# Mutations in a minibinder against mitochondrial oligoribonuclease

The target is mitochondrial oligoribonuclease from Ecdysozoa.

Target sequence: MSQMVGKMGRLVWIDCEMTGLDHEKQTLVEIAVILTDKDLNILDFLANETVKQACPLAGNSVHLDRRFIAKYMPRLDKHLHYRIVDVSTIKELAARWYPKEFKKAPLKRQTHRALDDIRESIEELRYYRSSIFHQ

Starting binder, 81 residues: MSEPNPLIRIEVVGYSALSGSGPATYEVVLDRERMVIRNLDDPDQVLVGPTDDVDREDLEQFFRDELYDLLIEDAKELARR

Modelled complex:
């Protein structure tokens, strides 16, 4: 019971890379995974364990990644909570309701590395937390 | 006709038990035949073996969370398709 208190609010961040546009020929070629606590600090996996079905999946447009994970990574999919934290949703709302803050959001580097994309998604959410959410 | 032998790359952040210095980036690259696990921050920490022979005991020096066992097992099955 006390072990669970320290693990509340954790997120599993995932970004997937695929071989191209053709659904019938597409496969997953790269997957990056980062664990964060409720305050978006990156956690060390050797000292930490995730609880089955406790961590939402996080990322940008991550519902797309979830479809692919459900098809090709079913063990991973079943370990995650069914809900998502999609930074793209926050971005869309910021564009509509906070256009000034939206225009100041950190620019994305286009490095084509899944792990770097995750780090940028985490930074993007940190930006919105400080700029458009009440403290 | 031989089937494609897809190369699957997995990147995670973990703790290096050998260094004790904090989080490290791990890369797992596998196909149907071979798996290579590297600590990208410590090039001497490498595990190479046949994909189906790498087991939990081999992985424990890199990963302790069941999430990564599940991820790697899914990747092995994907590579076999």
């Amino acid at each position: 019971m006390s072990q669970m208190v320290g693990k509340m609010g954790r997120l599993v961040w995932i970004d997937c890379e695929m071989t191209g546009l053709d659904h019938e020929k597409q496969t997953l070629v790269e997957i990056a995974v980062i664990l964060t606590d409720k305050d978006l600090n990156i956690l060390d996996f050797l000292a930490n364990e995730t609880v089955k079905q406790a961590c939402p999946l996080a990322g940008n447009s991550v519902h797309l990644d979830r479809r692919f994970i459900a098809k090709y990574m079913p063990r991973l999919d079943k370990h995650l909570h069914y809900r998502i934290v999609d930074v793209s949703t926050i971005k869309e709302l910021a564009a509509r309701w906070y256009p000034k803050e939206f225009k100041k959001a950190p620019l994305k580097r286009q490095t084509h590395r899944a792990l770097d994309d995750i780090r940028e998604s985490i930074e993007e959410l940190r930006y919105y937390r400080s700029s458009i959410f009440h403290q | 006709m031989s089937e494609p032998n897809p190369l699957i790359r997995i990147e995670v952040v973990g703790y290096s038990a050998l260094s004790g210095s904090g989080p490290a980036t791990y890369e797992v690259v596998l196909d149907r035949e071979r798996m290579v696990i590297r600590n990208l921050d410590d090039p001497d920490q490498v595990l190479v073996g046949p994909t189906d022979d790498v087991d939990r005991e081999d992985l424990e020096q890199f990963f302790r969370d069941e999430l990564y066992d599940l991820l790697i097992e899914d990747a092995k099955e994907l590579a076999r398709r």

All structures and binding outcomes described here are computed, and none is measured.

## Phe62Ile

In comparison to the running best, here the starting design, the binder carrying Phe62Ile shows essentially no change in predicted affinity and is not kept. Both side chains, in the binder's first helix, only graze target Leu46, so the aromatic ring probably contributes little.

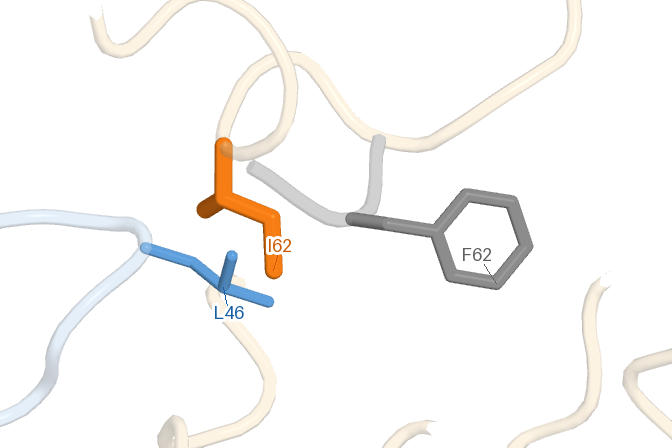
Phe62Ile near target Leu46, with the old binder laid onto the new pose, the old side chain gray, the new one orange and target residues blue. Throughout, dashed lines are the polar contacts of just the one model drawn; some don't hold up in repeat predictions, and the text doesn't count them.

## Glu11Leu

The Glu11Leu variant is predicted to be an improved binder and becomes the running best. Position 11 lies in the binder's first strand, whose backbone hydrogen-bonds to target Ile31 and Val33. Glutamate bonds to the backbone of target Leu115 but sits close to the like charge of target Glu30. Leucine gives up that bond, preserves the strand pairing and rests against target Glu30, Ala32 and Leu115. The gain plausibly comes from replacing a repelled charge with a well-fitting hydrophobic group.

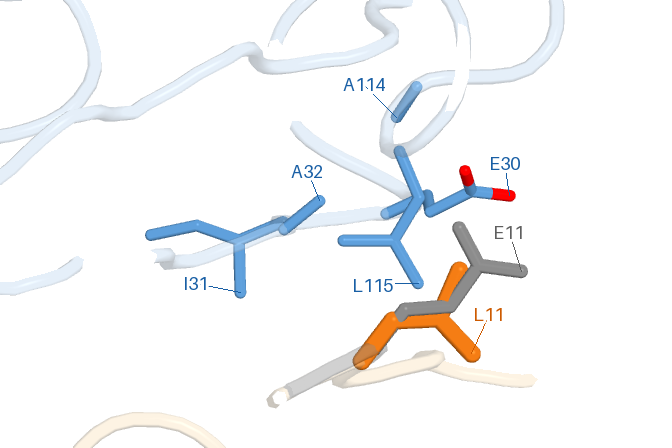
Glu11Leu among target Glu30, Ile31, Ala32, Ala114 and Leu115.

## Gly14Ala and Leu71Val

Predicted affinity for the Gly14Ala and Leu71Val variant goes down, and neither mutation is retained. From the binder's second helix, Leu71 reaches target Val33, Phe45 and Leu76, whereas the shorter valine reaches only Leu76. Position 14, in the first strand, is marginally in contact either way. An underfilled hydrophobic patch is a likely cause, although the mutations are not separated.

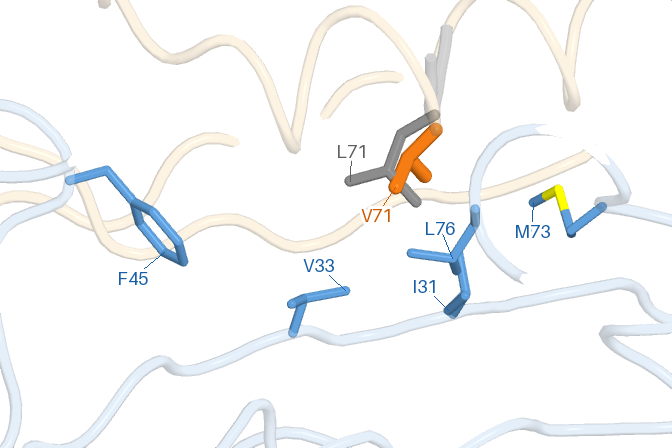
Leu71Val with target Ile31, Val33, Phe45, Met73 and Leu76.

## Pro6Arg

Under the Pro6Arg variant, interaction with the target is expected to be largely unaffected, and the running best stands. Proline, early in the binder's first strand, has no stable contact. Arginine leans against target Thr27, apparently to little benefit.

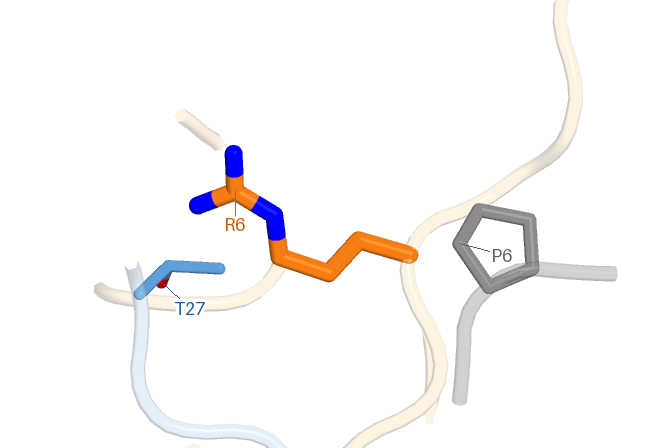
Pro6Arg beside target Thr27.

## Leu18Val

Against the target, the Leu18Val variant is predicted to perform on par with the running best and is set aside. Neither residue at this binder loop position touches the target consistently, which probably explains the tolerance.

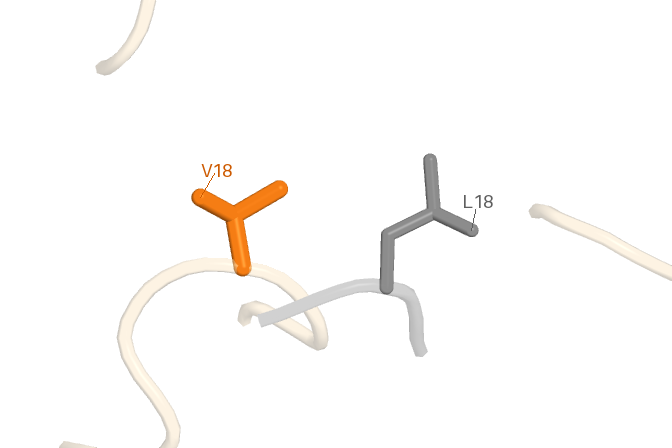
Leu18Val, with the old binder laid onto the new pose and no target residue close enough to draw.

## Ile8Trp, Leu11Val, Asp65Asn and Leu70Asn

It seems from the prediction that the variant combining Ile8Trp, Leu11Val, Asp65Asn and Leu70Asn binds less strongly than the running best, so it is discarded. Binder Val11 maintains the strand pairing and the contact with target Leu115, but no longer reaches Glu30 or Ala32. In the second helix, Asn70 stays against target Arg75 while losing His79. New contacts form from binder Trp8 to target Leu28, and from binder Asn65 to the backbone of target Phe45 and Asn48. The loss of both leucines may outweigh these, but no single mutation can be blamed.

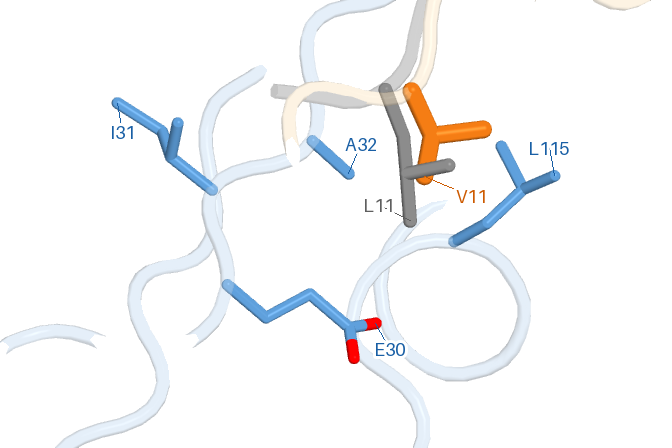
Leu11Val with target Glu30, Ile31, Ala32 and Leu115.

## Val13Leu

Relative to the running best, the binder carrying Val13Leu shows about the same computed affinity and is not adopted. In the first strand, valine contacts target Ile34 and Leu115 and makes a backbone hydrogen bond to Phe45. Leucine retains Ile34 and trades the others for target Arg119, suggesting room for either aliphatic residue.

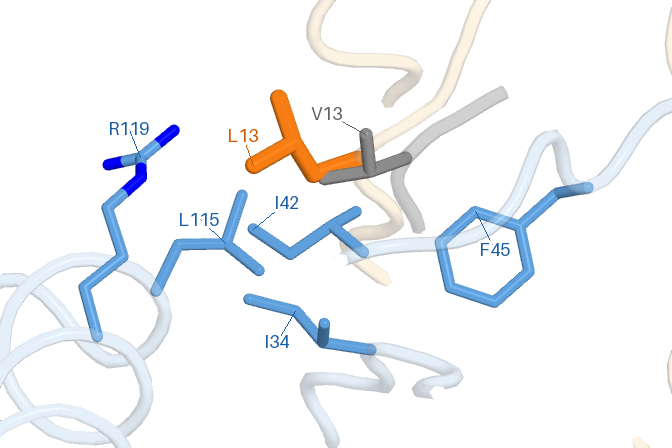
Val13Leu among target Ile34, Ile42, Phe45, Leu115 and Arg119.

## Tyr15Met and Arg64Ala

The variant with Tyr15Met and Arg64Ala is predicted to be an equivalent binder and goes no further. Both positions lie in binder loops. Methionine lies against target Asp44 as tyrosine does, while Ala64 loses the backbone hydrogen bond to target Leu46 and only brushes Phe45 and Leu46. Neither the ring nor the arginine appears essential in this pose.

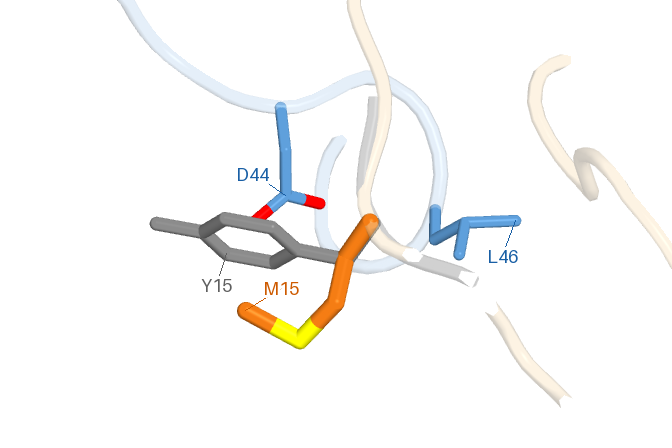
Tyr15Met near target Asp44 and Leu46.

## Val12Asn and Arg64Val

Predicted affinity falls for the Val12Asn and Arg64Val variant, leaving the running best unchanged. Binder Asn12 still meets target Phe45, but presents a polar amide to an aromatic ring. Binder Val64 touches target Leu46 without the backbone hydrogen bond. Since the Ala64 variant loses that bond harmlessly, the polar residue at 12 or the branched residue at 64 is the more plausible cause.

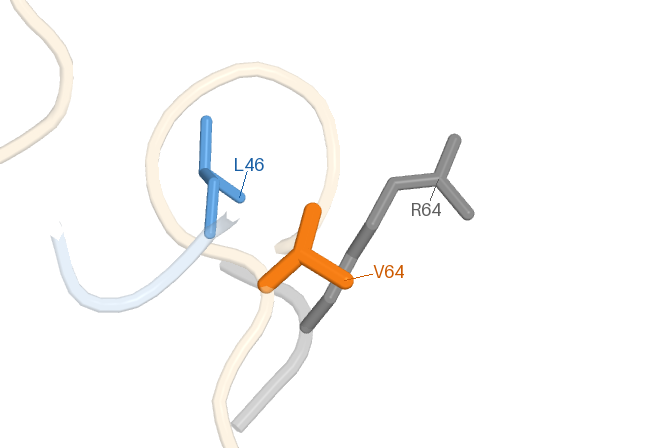
Arg64Val beside target Leu46.

## Tyr26Thr and Tyr68Phe

With Tyr26Thr and Tyr68Phe, the modelled interaction is much as before, and the pair is not kept. Tyr26, in the binder's second strand, contacts target Leu46, and Tyr68, in its second helix, contacts target Phe45. Neither replacement holds a stable contact, although binder Asp65 now touches Phe45. The contacts do not readily explain why these losses cost so little.

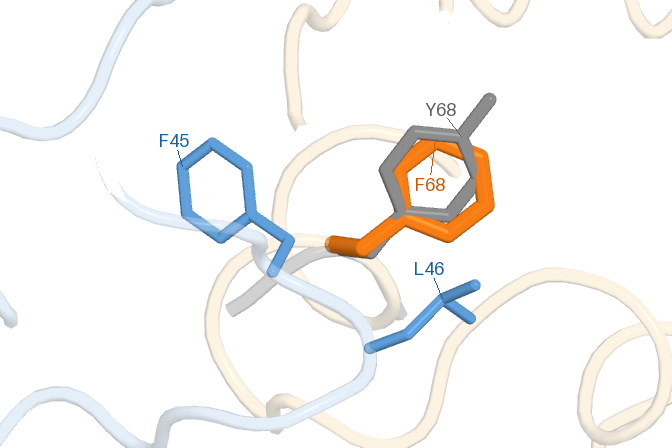
Tyr68Phe near target Phe45 and Leu46.

## Asp74Lys

The Asp74Lys variant is predicted to perform far worse than the running best and is rejected. Asp74, in the binder's second helix, forms a salt bridge with target Arg75 and hydrogen-bonds to the backbone of Arg75 and Leu76, near the start of a target helix. Such backbone amides typically favor an oxygen acceptor. Lysine cannot accept these bonds, brings a positive charge toward Arg75, and turns instead to the backbone of target Tyr72. Either the lost bonds or the repulsion could contribute.

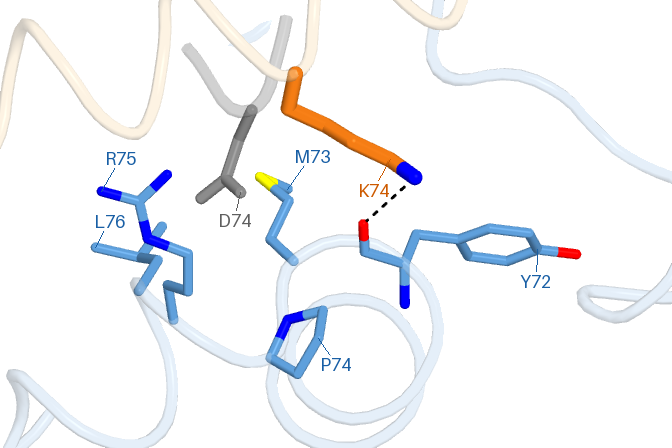
Asp74Lys with target Tyr72, Met73, Pro74, Arg75 and Leu76.

## Pro6Arg, Leu7Ile, Leu18Val and Arg64Gly

The variant combining Pro6Arg, Leu7Ile, Leu18Val and Arg64Gly appears in the prediction to bind more strongly than the running best, and all four mutations are carried forward. Binder Arg6, Ile7 and Gly64 only skim target Thr27, Val29 and Leu46, respectively, and Val18 remains out of contact. Gly64 loses the backbone bond to Leu46, but nearby binder Glu66 gains hydrogen bonds to the side chain and backbone of target Thr50. Glycine's flexibility may let this loop settle differently. Pro6Arg and Leu18Val are each neutral alone, which points to the other two mutations or to the combination.

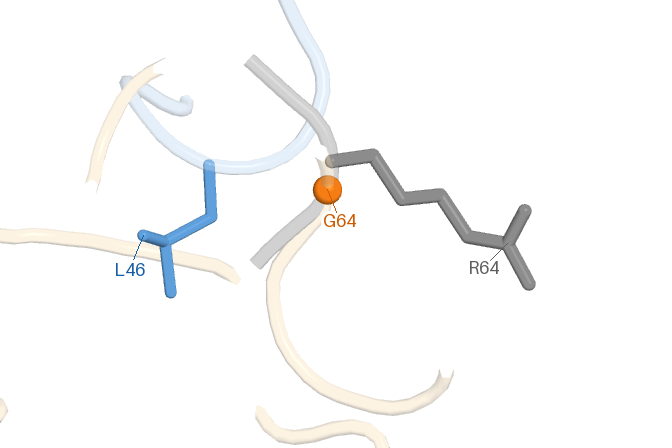
Arg64Gly near target Leu46.

## Glu66Leu, Leu67Val, Asp69Glu and Glu73Asp

Compared with the running best, the binder carrying Glu66Leu, Leu67Val, Asp69Glu and Glu73Asp shows a loss of predicted affinity and is dropped. All four lie in the binder's second helix. Leu66 cannot make glutamate's hydrogen bonds to target Thr50, and the shorter Asp73 loses a salt bridge to target Arg75. Val67 adds contact with target Phe45, while position 69 stays peripheral. The lost polar interactions are a reasonable, though unisolated, explanation.

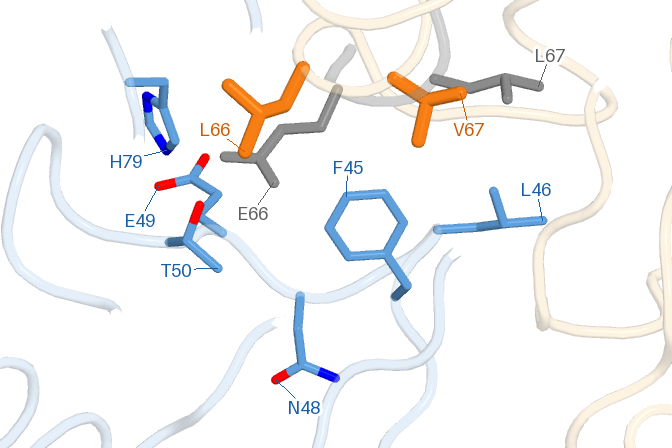
Glu66Leu and Leu67Val with target Phe45, Leu46, Asn48, Glu49, Thr50 and His79.

## Gly20Ser and Asp69Phe

The Gly20Ser and Asp69Phe variant is computed to be an improved binder and becomes the running best. Neither Ser20, in a binder loop, nor Phe69, in the second helix, contacts the target consistently, and the former Asp69 only grazes target Arg75. The binder does, however, sit differently. Its Asn5 and Ile7 gain backbone hydrogen bonds to target Thr27, and Ile7 meets target Leu28, while binder Val13 loses its backbone bond to target Phe45. The longer strand pairing may account for the gain, but how either mutation promotes it is unclear.

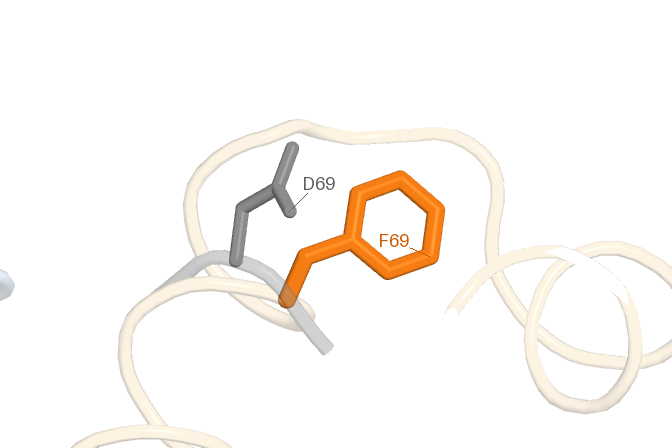
Asp69Phe, with no target residue close enough to draw.

## Pro4Arg, Tyr15Ala, Ser16Glu and Asp74Val

Predicted affinity for the variant with Pro4Arg, Tyr15Ala, Ser16Glu and Asp74Val drops sharply, and none is retained. Binder Val74 touches target Met73 but makes neither the salt bridge nor the bonds to the backbone of Arg75 and Leu76. Binder Ala15 stays against target Ile42 but loses the backbone pairing with Leu43 and Phe45 that Tyr15 has in this pose. Loop positions 4 and 16 remain marginal. The result resembles Asp74Lys, although position 15 may share responsibility.

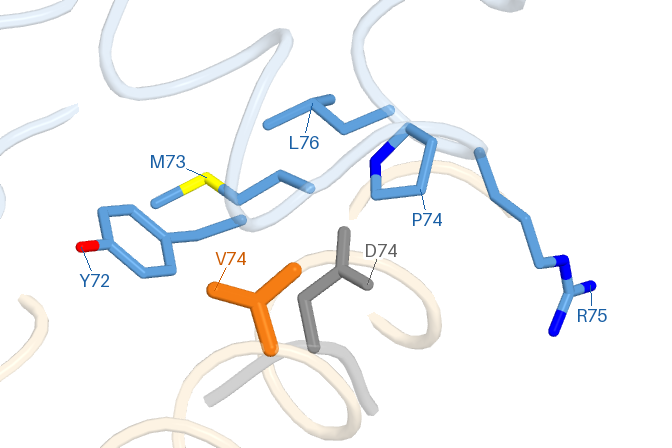
Asp74Val with target Tyr72, Met73, Pro74, Arg75 and Leu76.

## Asp74Gln

Under the Asp74Gln variant, the predicted interaction is essentially unaffected, and the running best keeps aspartate. Glutamine loses the salt bridge to target Arg75 but preserves the hydrogen bonds to the backbone of Arg75 and Leu76. Read alongside the lysine and valine variants, this suggests that accepting those bonds matters more than carrying a negative charge.

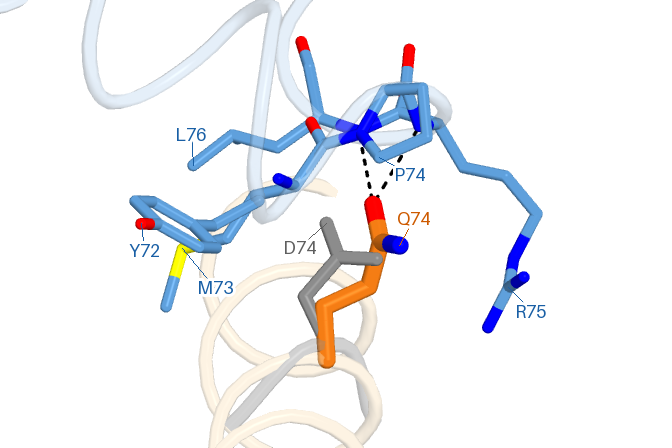
Asp74Gln with target Tyr72, Met73, Pro74, Arg75 and Leu76.

## Ile10Lys, Tyr15His, Pro23Leu and Gly64Leu

Against the target, the variant with Ile10Lys, Tyr15His, Pro23Leu and Gly64Leu is predicted to fare far worse than the running best and is discarded. Binder His15 loses the backbone bonds to target Leu43 and Phe45, and binder Leu64 exchanges glycine's backbone bond to Phe45 for contact with Leu46. Binder Leu23 still meets target Ile42. The binder also moves: its Lys10 pairs with target Val29, and Asn5 and Ile7 release target Thr27. This slipped strand register may explain the decline, but cannot be traced to one mutation.

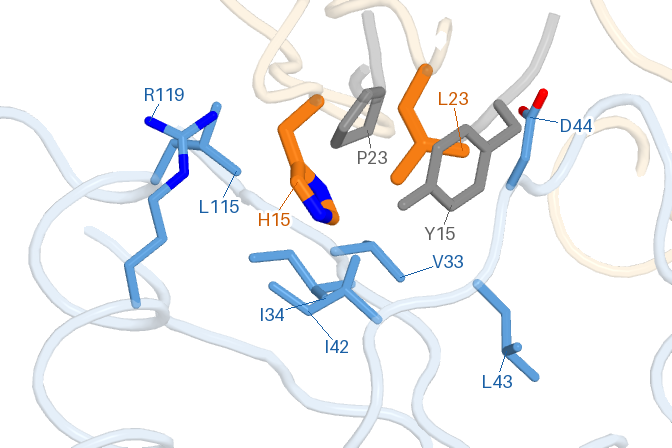
Tyr15His and Pro23Leu near target Val33, Ile42, Leu43 and Leu115, with the old binder laid onto the new pose.

## Glu66Asp

The Glu66Asp variant seems, in the model, to bind about as strongly as the running best and is not adopted. In the current pose, binder Glu66 rests against target His79 and no longer bonds to Thr50. The shorter aspartate only just reaches His79, so that contact is probably minor.

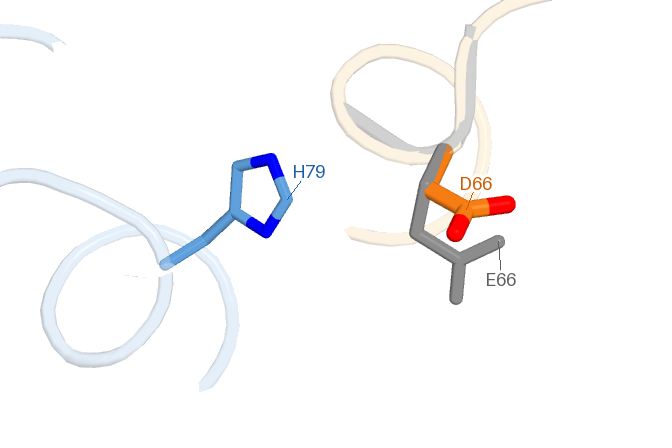
Glu66Asp beside target His79.

## Tyr68Lys and Glu77Ser

In comparison to the running best, the binder carrying Tyr68Lys and Glu77Ser shows a large loss of predicted affinity and is rejected. In the second helix, Tyr68 covers target Leu35 and Phe45. Lysine abandons Leu35 and hydrogen-bonds to the backbone of target Phe45, Leu46 and Asn48, while binder Ser77 gains a bond to target Arg75. The strand pairing with target Thr27 is lost. Because the Phe68 variant is tolerated, a charge on this hydrophobic patch is a plausible cause, though Glu77Ser is not excluded.

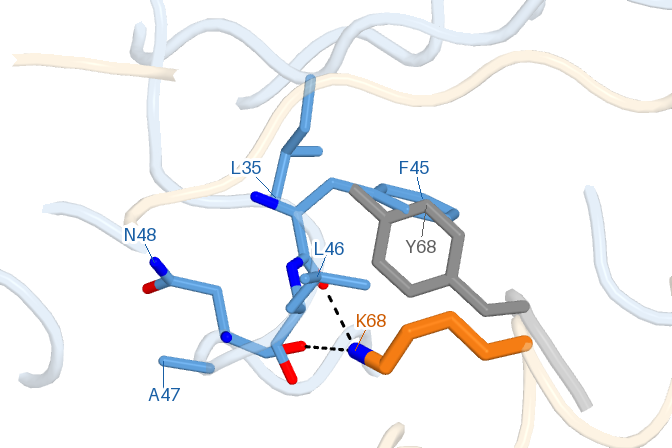
Tyr68Lys with target Leu35, Phe45, Leu46, Ala47 and Asn48.

## The overall best design

The best design carries Pro6Arg, Leu7Ile, Glu11Leu, Leu18Val, Gly20Ser, Arg64Gly and Asp69Phe. It is predicted to bind far better than the start, with a confidently modelled interface.

Final sequence: MSEPNRIIRILVVGYSAVSSSGPATYEVVLDRERMVIRNLDDPDQVLVGPTDDVDREDLEQFFGDELYFLLIEDAKELARR

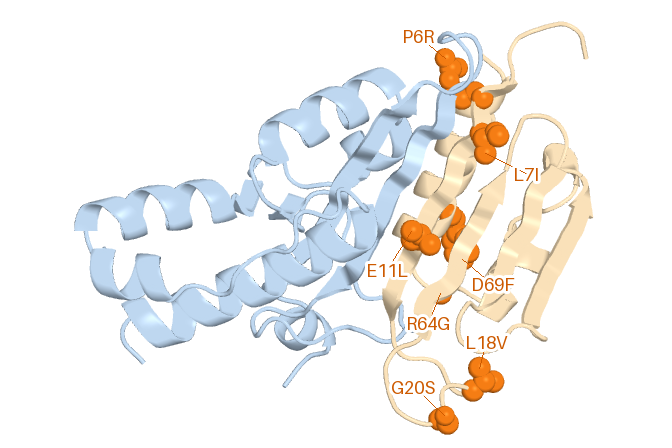
The final complex, with the target pale blue, the binder pale orange and side chains that differ from the start as orange spheres.

## What the predictions favor against this target

The predictions favor a binder strand, spanning positions 5 to 13, paired with the target backbone at Thr27, Val29, Ile31 and Val33. Leucine is preferred at binder position 11, where an acid would neighbor target Glu30, and either valine or leucine suits position 13. Binder Tyr15 and Gly64 add backbone bonds around target Phe45, and variants with valine or leucine at 64 fare worse, always alongside other mutations.

On the binder's second helix, the predictions favor leucines at 67, 70 and 71 and an aromatic residue at 68, facing target Ile31, Leu35, Phe45, Met73, Leu76 and His79. The evidence here comes from combined mutations, which caution against shortening these residues or making them, or binder Val12, polar. The clearest preference is at binder position 74, where aspartate or glutamine can accept hydrogen bonds from the backbone of target Arg75 and Leu76. A positive side chain there is best avoided, as probably is a nonpolar one.